Side-chain replacements in a minibinder against the Tol-pal system-associated acyl-CoA thioesterase

The site on this thioesterase from Pseudomonadota poses a mixed chemical problem. A strand offers backbone hydrogen bonds, while the helical surface beside it sets aromatic and aliphatic side chains among charges of both signs. A 93-residue minibinder has to fit both surfaces at once.

Target sequence: MTEPEPPPEAVPSFRWPVRVYYEDTDAGGIVYYANYLRFFERARTEWLRACGLDQRRLAAETGAMFVVRDTAVDYRAPARLDDPLTIVSRIERFGRASLIFVQEAWLGDLLLVSGRTGIGWVDRETLRPTGIPPSVRDALERGPVPSVSTAEP

Starting binder sequence: GYSFEELLAVVAFDKDGKPKKLSREEVEKYFPESQREFILERADEIAFGGPLRIKMPDGIELVIYAFESKEEAEREAEEKFEEAVELYRLFRQ

The two are predicted to dock like this:
């Protein structure tokens, strides 16, 4: 017996592959630390896309958009040209007008970088916080739609 | 504090959390010329919600603020460094 108890519904997470290219590295041949901000941003964008969210359409329809409020990053070990990284993202907190992403860059089973990013949902003209639409929150909680697994159907 | 490329102010902390000024060698290490345009292009993201905080593998922490002018960045770099020094003294005595 002793099959482990099924986990409580897993906290949604998203994995995004990133191959390190020359443009990502410095003269010393390692990924320049600020480029991880790009990797994390791409992963967040791809997660939204995988959830069926079109940011341009949302901005047009709601007059509001996501903006980065703050970011803290802990660089533990370097990555180098041609390393196959996996960016693992999860949403730690849903607020009324904000989100907190926790993101990690992995090389195999080695954690290279971890980050925590506060994201606000703001009115495009005033830049004041406004409530995240329920449809957006629901899509993120539901997770990626099957379109990213086209071979399955 | 330290400012570079006229728009950024940087406050650095050593591995023990003590504010420090970056040496010329450290500035070249953390802000090589080849990457400075990249950081400046993202200045809006850095400035909008608050500073960018980066902890390096050697334990150094960089806190980077973006401003709209060189004069503001230079002034703020010194002010923020002095504030960091005062806070360190208050919590490390």
């Amino acid at each position: 017996m002793t099959e482990p108890e099924p986990p409580p519904e897993a906290v949604p997470s998203f994995r995004w592959p990133v191959r390190v290219y020359y443009e990502d590295t410095d003269a010393g041949g390692i990924v320049y630390y600020a480029n991880y901000l790009r990797f994390f941003e791409r992963a967040r964008t791809e997660w939204l896309r995988a959830c069926g969210l079109d940011q341009r359409r949302l901005a047009a329809e709601t007059g509001a958009m996501f903006v980065v409020r703050d970011t803290a990053v802990d660089y533990r070990a370097p990555a180098r040209l041609d390393d196959p990284l996996t960016i693992v993202s999860r949403i730690e907190r849903f607020g009324r007008a904000s989100l907190i992403f926790v993101q990690e860059a992995w090389l195999g089973d080695l954690l290279l970088v971890s980050g925590r990013t506060g994201i606000g949902w703001v009115d495009r003209e005033t830049l004041r916080p406004t409530g995240i639409p329920p449809s957006v929150r629901d899509a993120l909680e539901r997770g990626p739609v099957p379109s990213v697994s086209t071979a399955e159907p | 504090g330290y400012s570079f490329e006229e728009l950024l102010a940087v406050v650095a902390f050593d591995k023990d959390g003590k504010p420090k000024k970056l040496s010329r060698e450290e500035v070249e290490k953390y802000f090589p010329e080849s990457q400075r345009e990249f950081i400046l292009e993202r200045a809006d993201e850095i400035a909008f919600g608050g500073p960018l905080r980066i902890k390096m593998p050697d334990g150094i922490e960089l806190v980077i603020y973006a401003f709209e002018s060189k004069e503001e960045a230079e002034r703020e770099a010194e002010e923020k460094f002095e504030e960091a020094v005062e806070l360190y003294r208050l919590f490390r005595q």

All structures and effects on binding here are computed predictions, not measurements. Each variant is made from and compared with the parent sequence, the best design so far.

Variant 1 combines F38H and F48W. Binder F38 rests against target A34 and R38, and binder F48 against target V67 and L127. Predicted affinity falls, and the parent sequence stays. The model cannot place this variant reliably, so lost hydrophobic contact at 38 and excess bulk at 48 are only candidate explanations.

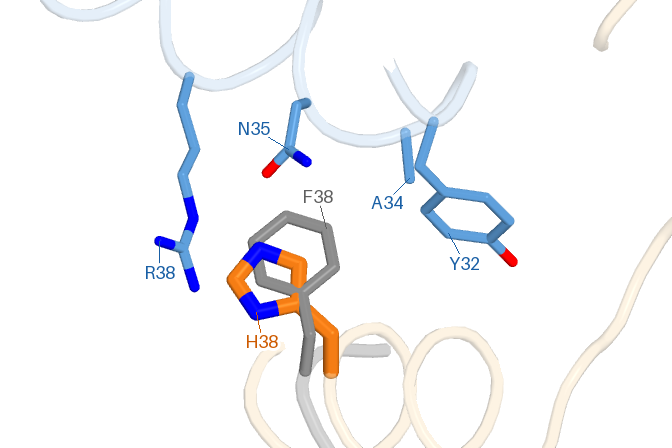
F38H laid onto the parent's pose, with the old side chain gray, the new one orange, and target Y32, A34, N35 and R38 blue. In every panel, a dashed line is a polar contact in that particular model; the text counts only contacts that most of the models share.

Variant 2 carries I39H and A47I. Binder I39 touches target Y32, while binder A47 has no persistent target contact. Predicted affinity rises, and this becomes the parent sequence. The histidine keeps the contact with target Y32 and adds a hydrogen bond, while binder I47 stays off the target. The bond may help, but so might an indirect effect of I47.

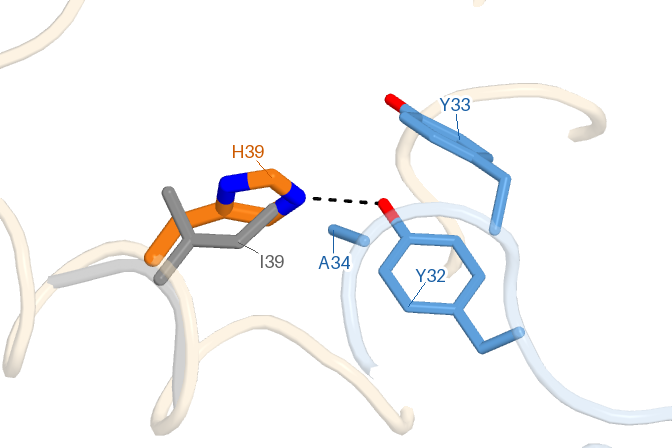
I39H beside target Y32, Y33 and A34.

Variant 3 carries F31V and G49N. Binder F31 grazes target Y32 and Y33, and binder G49 forms a backbone hydrogen bond with target D70. The pair is expected to reduce affinity sharply and is dropped. No dependable complex emerges. Glycine may allow a backbone shape needed beside the target strand, or the phenylalanine may support its own loop.

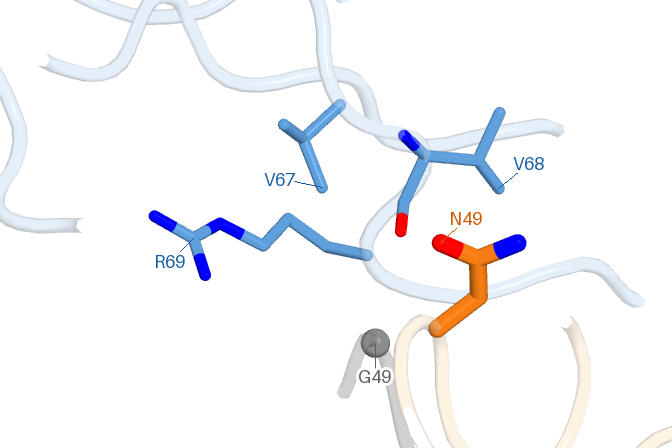
G49N near target V67, V68 and R69.

Variant 4 is F38R alone, replacing a ring that now touches target A34, N35 and R38. By the model it is less likely to bind, and it is not kept. The arginine hydrogen-bonds to target N35 and the backbone of target E23, but sits near target R38. Repulsion between the two positive charges probably outweighs the new bonds.

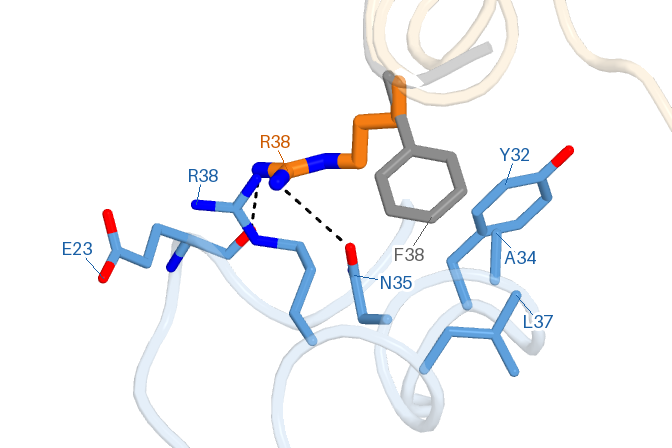
F38R among target E23, A34, N35 and R38.

Variant 5 pairs Q35E with G49S. Binder Q35 lies against target Y32, and binder G49 bonds to the backbone of target D70. Predicted affinity falls, leaving the parent sequence unchanged. The glutamate still touches target Y32, while the serine trades the backbone bond for contact with target V68 and R69. Either that trade or the new charge could be the cost.

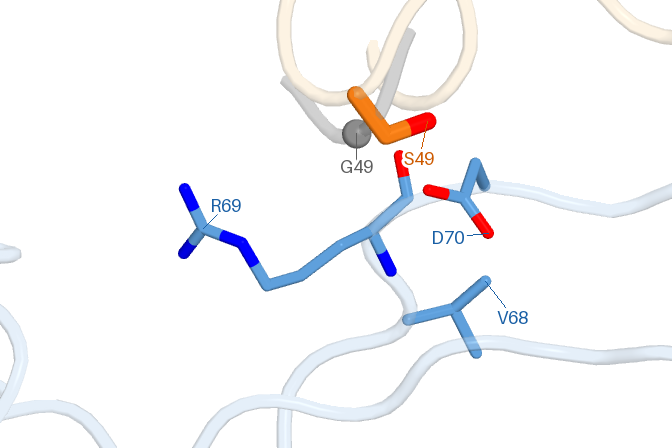
G49S beside target V68, R69 and D70.

Variant 6 introduces L52I and M56S into the binder strand that pairs with the target. Its L52 contacts target L37 and T71, and its M56 contacts target Y33 and Y75. Predicted affinity falls steeply, and both replacements are discarded. The binding geometry is uncertain, but altered branching and a much shorter polar side chain could each disrupt hydrophobic packing.

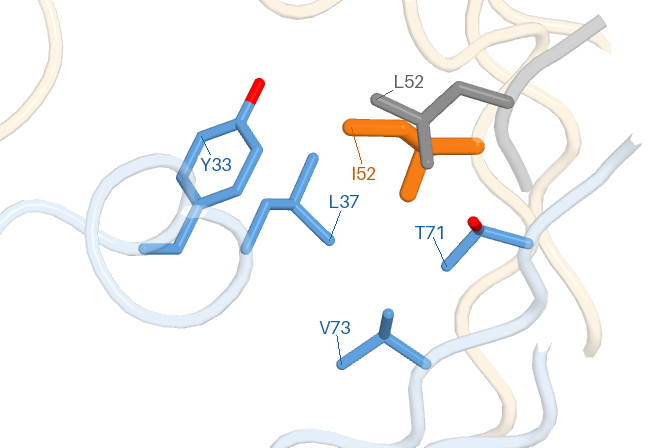
L52I with target Y33, L37, T71 and V73.

Variant 7 carries Q35M and E45D, at binder positions touching target Y32 and V68, respectively. Together they are expected to reduce affinity, so the parent sequence stands. Methionine retains the tyrosine contact, but the shorter aspartate scarcely reaches the valine. Binder R42 also loses target L37, and binder G49 loses its backbone bond, suggesting a loosened helix.

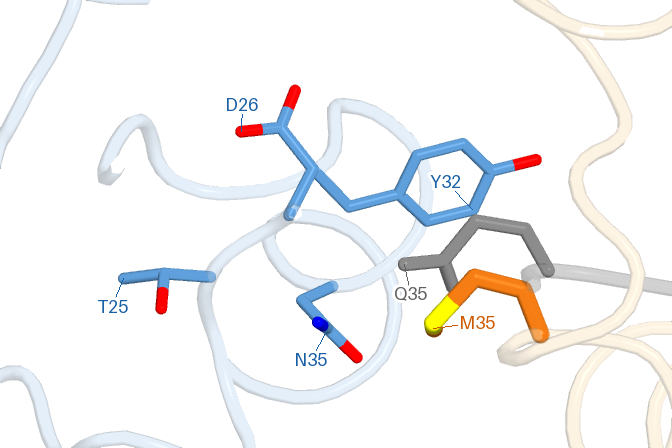
Q35M near target T25, D26, Y32 and N35.

Variant 8 combines H39I and F48K. Binder H39 hydrogen-bonds to target Y32, and binder F48 covers target V67 and L127. The model finds binding less likely, and neither replacement is kept. The isoleucine only brushes target A34, the lysine finds no lasting partner, and nearby contacts rearrange. Uncovering the hydrophobic patch is a plausible cause, though it is not isolated.

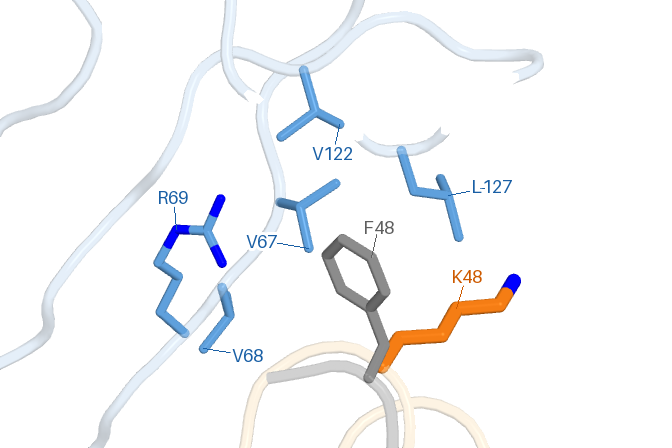
F48K near target V67, V68 and L127.

Variant 9 carries Q35M and I64Y. Binder Q35 meets target Y32, while binder I64, in the third strand, lightly touches target Y33. Predicted affinity falls a long way, and the variant is set aside. Without a reliable complex, contacts cannot explain the result.

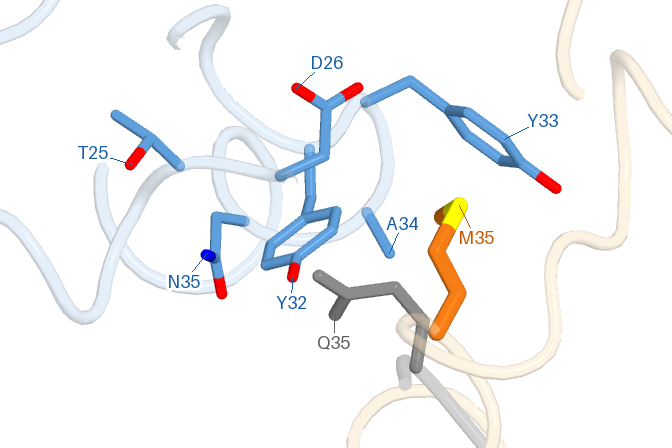
Q35M with target Y32, Y33, A34 and N35.

Variant 10 pairs R42D with I54Y. Binder R42 leans on target L37 and forms a salt bridge with target E41, and binder I54 contacts target Y33. This variant is far less likely to bind, by the model, and is dropped. Its placement is unresolved. Aspartate could repel the target glutamate, and the added ring could crowd the target tyrosine.

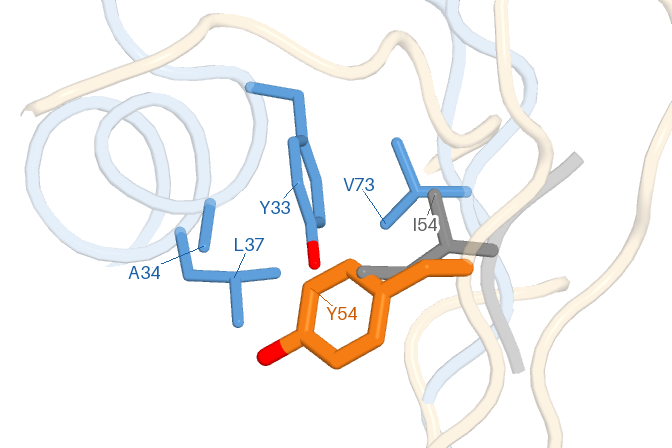
I54Y laid onto the parent's pose, with target Y33, A34, L37 and V73.

Variant 11 is F38I alone, again replacing the ring against target A34, N35 and R38. The replacement is expected to enhance affinity and enters the parent sequence. Isoleucine retains those contacts and adds target Y32, while binder H39 gains target Y33 and binder I54 gains target Y75. A compact, uncharged side chain apparently seats the helix better than phenylalanine or arginine.

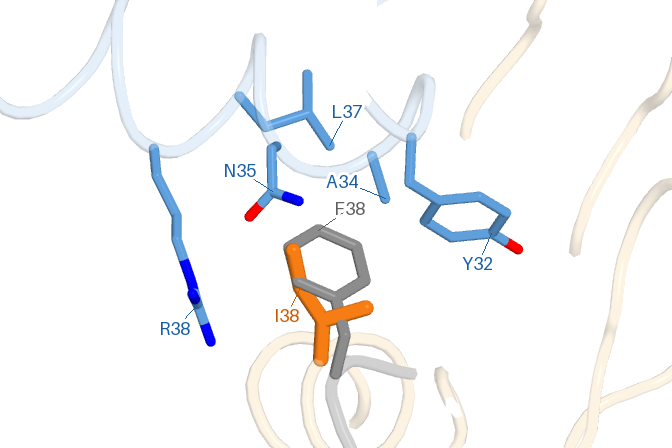
F38I among target Y32, A34, N35 and R38.

Variant 12 carries K21I and H39I. Binder K21 lies in a loop without stable target contact, while binder H39 touches target Y32 and Y33 and hydrogen-bonds to the former. Predicted affinity falls sharply, and the parent sequence is retained. No trustworthy structure is available to show which replacement is responsible.

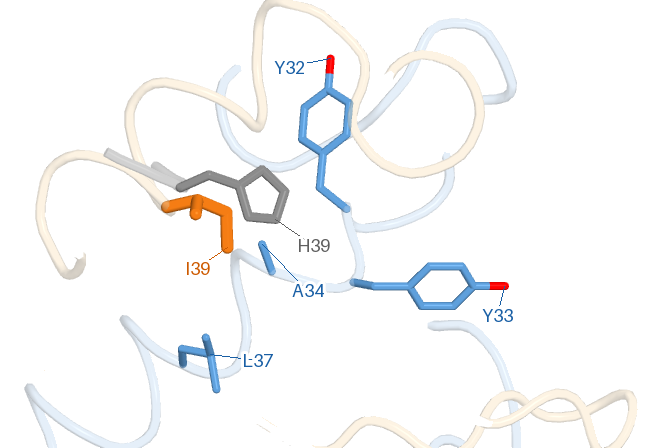
H39I with target Y32, Y33, A34 and L37.

Variant 13 is R53H. Binder R53 pairs through its backbone with target T71 and V73 and touches target A72. Binding becomes less likely in the model, so arginine stays. Histidine preserves all these contacts, leaving the decline unexplained.

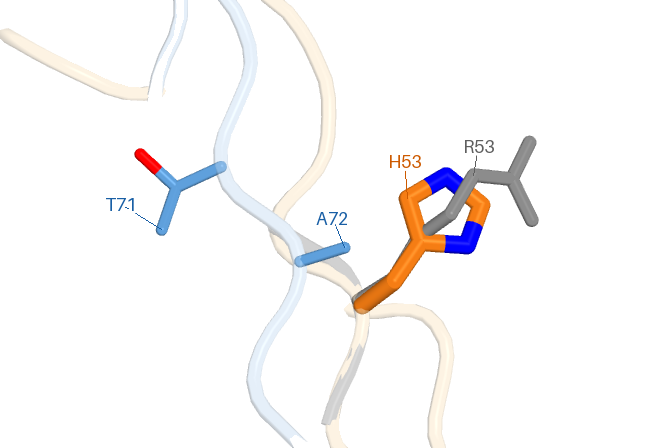
R53H beside target T71 and A72.

Variant 14 combines H39I and F91A. Binder H39 still engages target Y32 and Y33, while binder F91, in the third helix, has no regular target partner. Predicted affinity rises, giving a new parent sequence. The isoleucine settles against target A34, and the alanine stays off the target. Binder Q35 gains contact with target Y33 and a hydrogen bond to the backbone of target A34, and binder R42 regains its salt bridge with target E41. Since H39I also appears in variants 8 and 12, its effect may depend on context, or F91A may help indirectly.

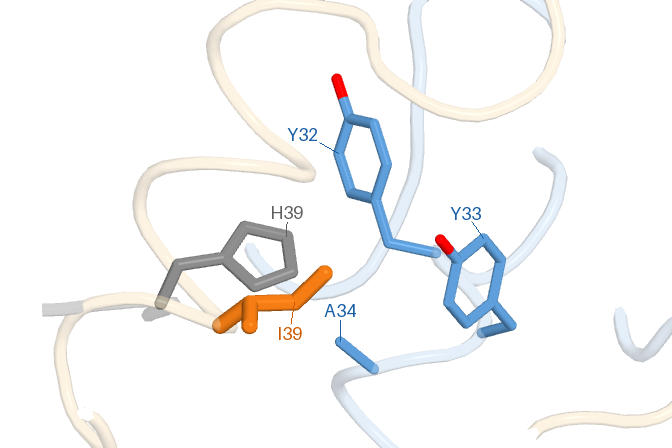
H39I beside target Y32, Y33 and A34.

Variant 15 is I46M, at a binder helix position without sustained target contact. Predicted affinity is essentially unchanged, and the parent sequence stays. Methionine does not engage the target either, which probably explains the tolerance. A backbone bond from binder G50 to target R69 replaces that from binder G49 to target D70.

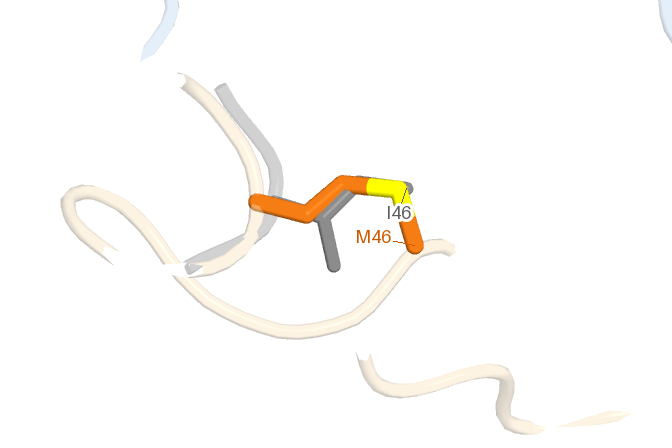
I46M, with no target residue close enough to draw.

Variant 16 is R42Q. Binder R42 touches target L37, hydrogen-bonds to its backbone and pairs with the charge of target E41. The replacement is expected to reduce affinity greatly and is not kept. Glutamine retains the packing but neither polar interaction, and binder G49, I54 and M56 lose contacts along the target strand. Arginine's reach and positive charge seem to anchor the wider interface, consistent with variant 10.

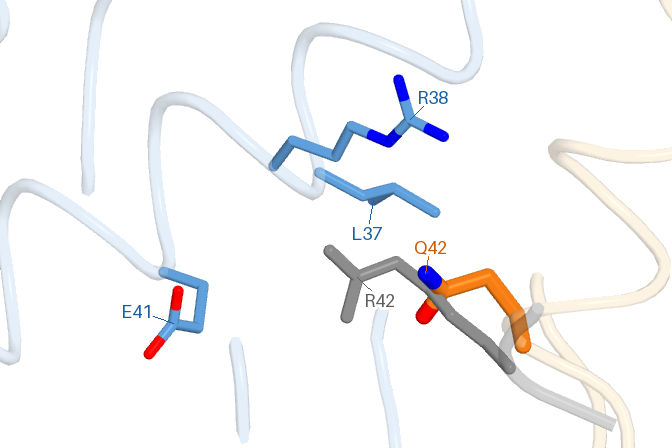
R42Q near target L37, R38 and E41.

The best design is variant 14, with a confidently modelled interface and predicted affinity far above the start. It carries F38I, A47I and F91A, with position 39 back at its original isoleucine.

Final binder sequence: GYSFEELLAVVAFDKDGKPKKLSREEVEKYFPESQREIILERADEIIFGGPLRIKMPDGIELVIYAFESKEEAEREAEEKFEEAVELYRLARQ

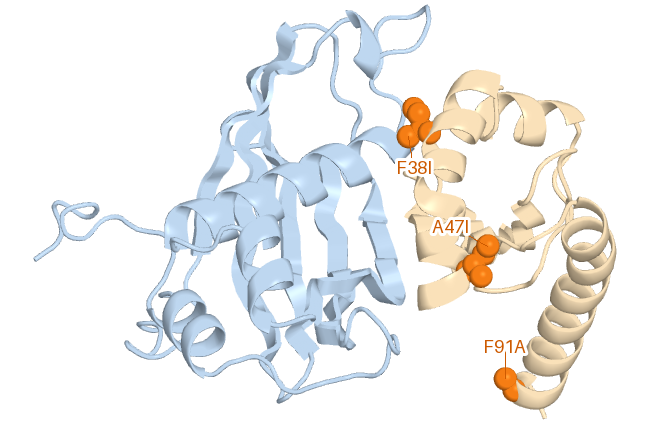
The final complex, with the target pale blue, the binder pale orange and side chains that differ from the start as orange spheres.

The predictions favor a binder that pairs a strand with the target and lays a helix alongside. Binder R53 and K55 supply backbone bonds to target T71, V73 and Y75, while hydrophobic binder L52, I54 and M56 cover the surface around target Y33, L37 and Y75. On the helix, single replacements give the clearest preferences: compact, nonpolar isoleucine at 38, and arginine at 42 facing target E41. Paired replacements more tentatively support glutamine at 35, glutamate at 45, phenylalanine at 48 and glycine at 49, while 39 accepts isoleucine or histidine depending on context. The predictions disfavor a positive charge at binder 38 beside target R38, loss of the positive charge at binder 42, histidine at binder 53 and, less certainly, polar side chains in place of the binder's hydrophobic contacts at 48 and 56.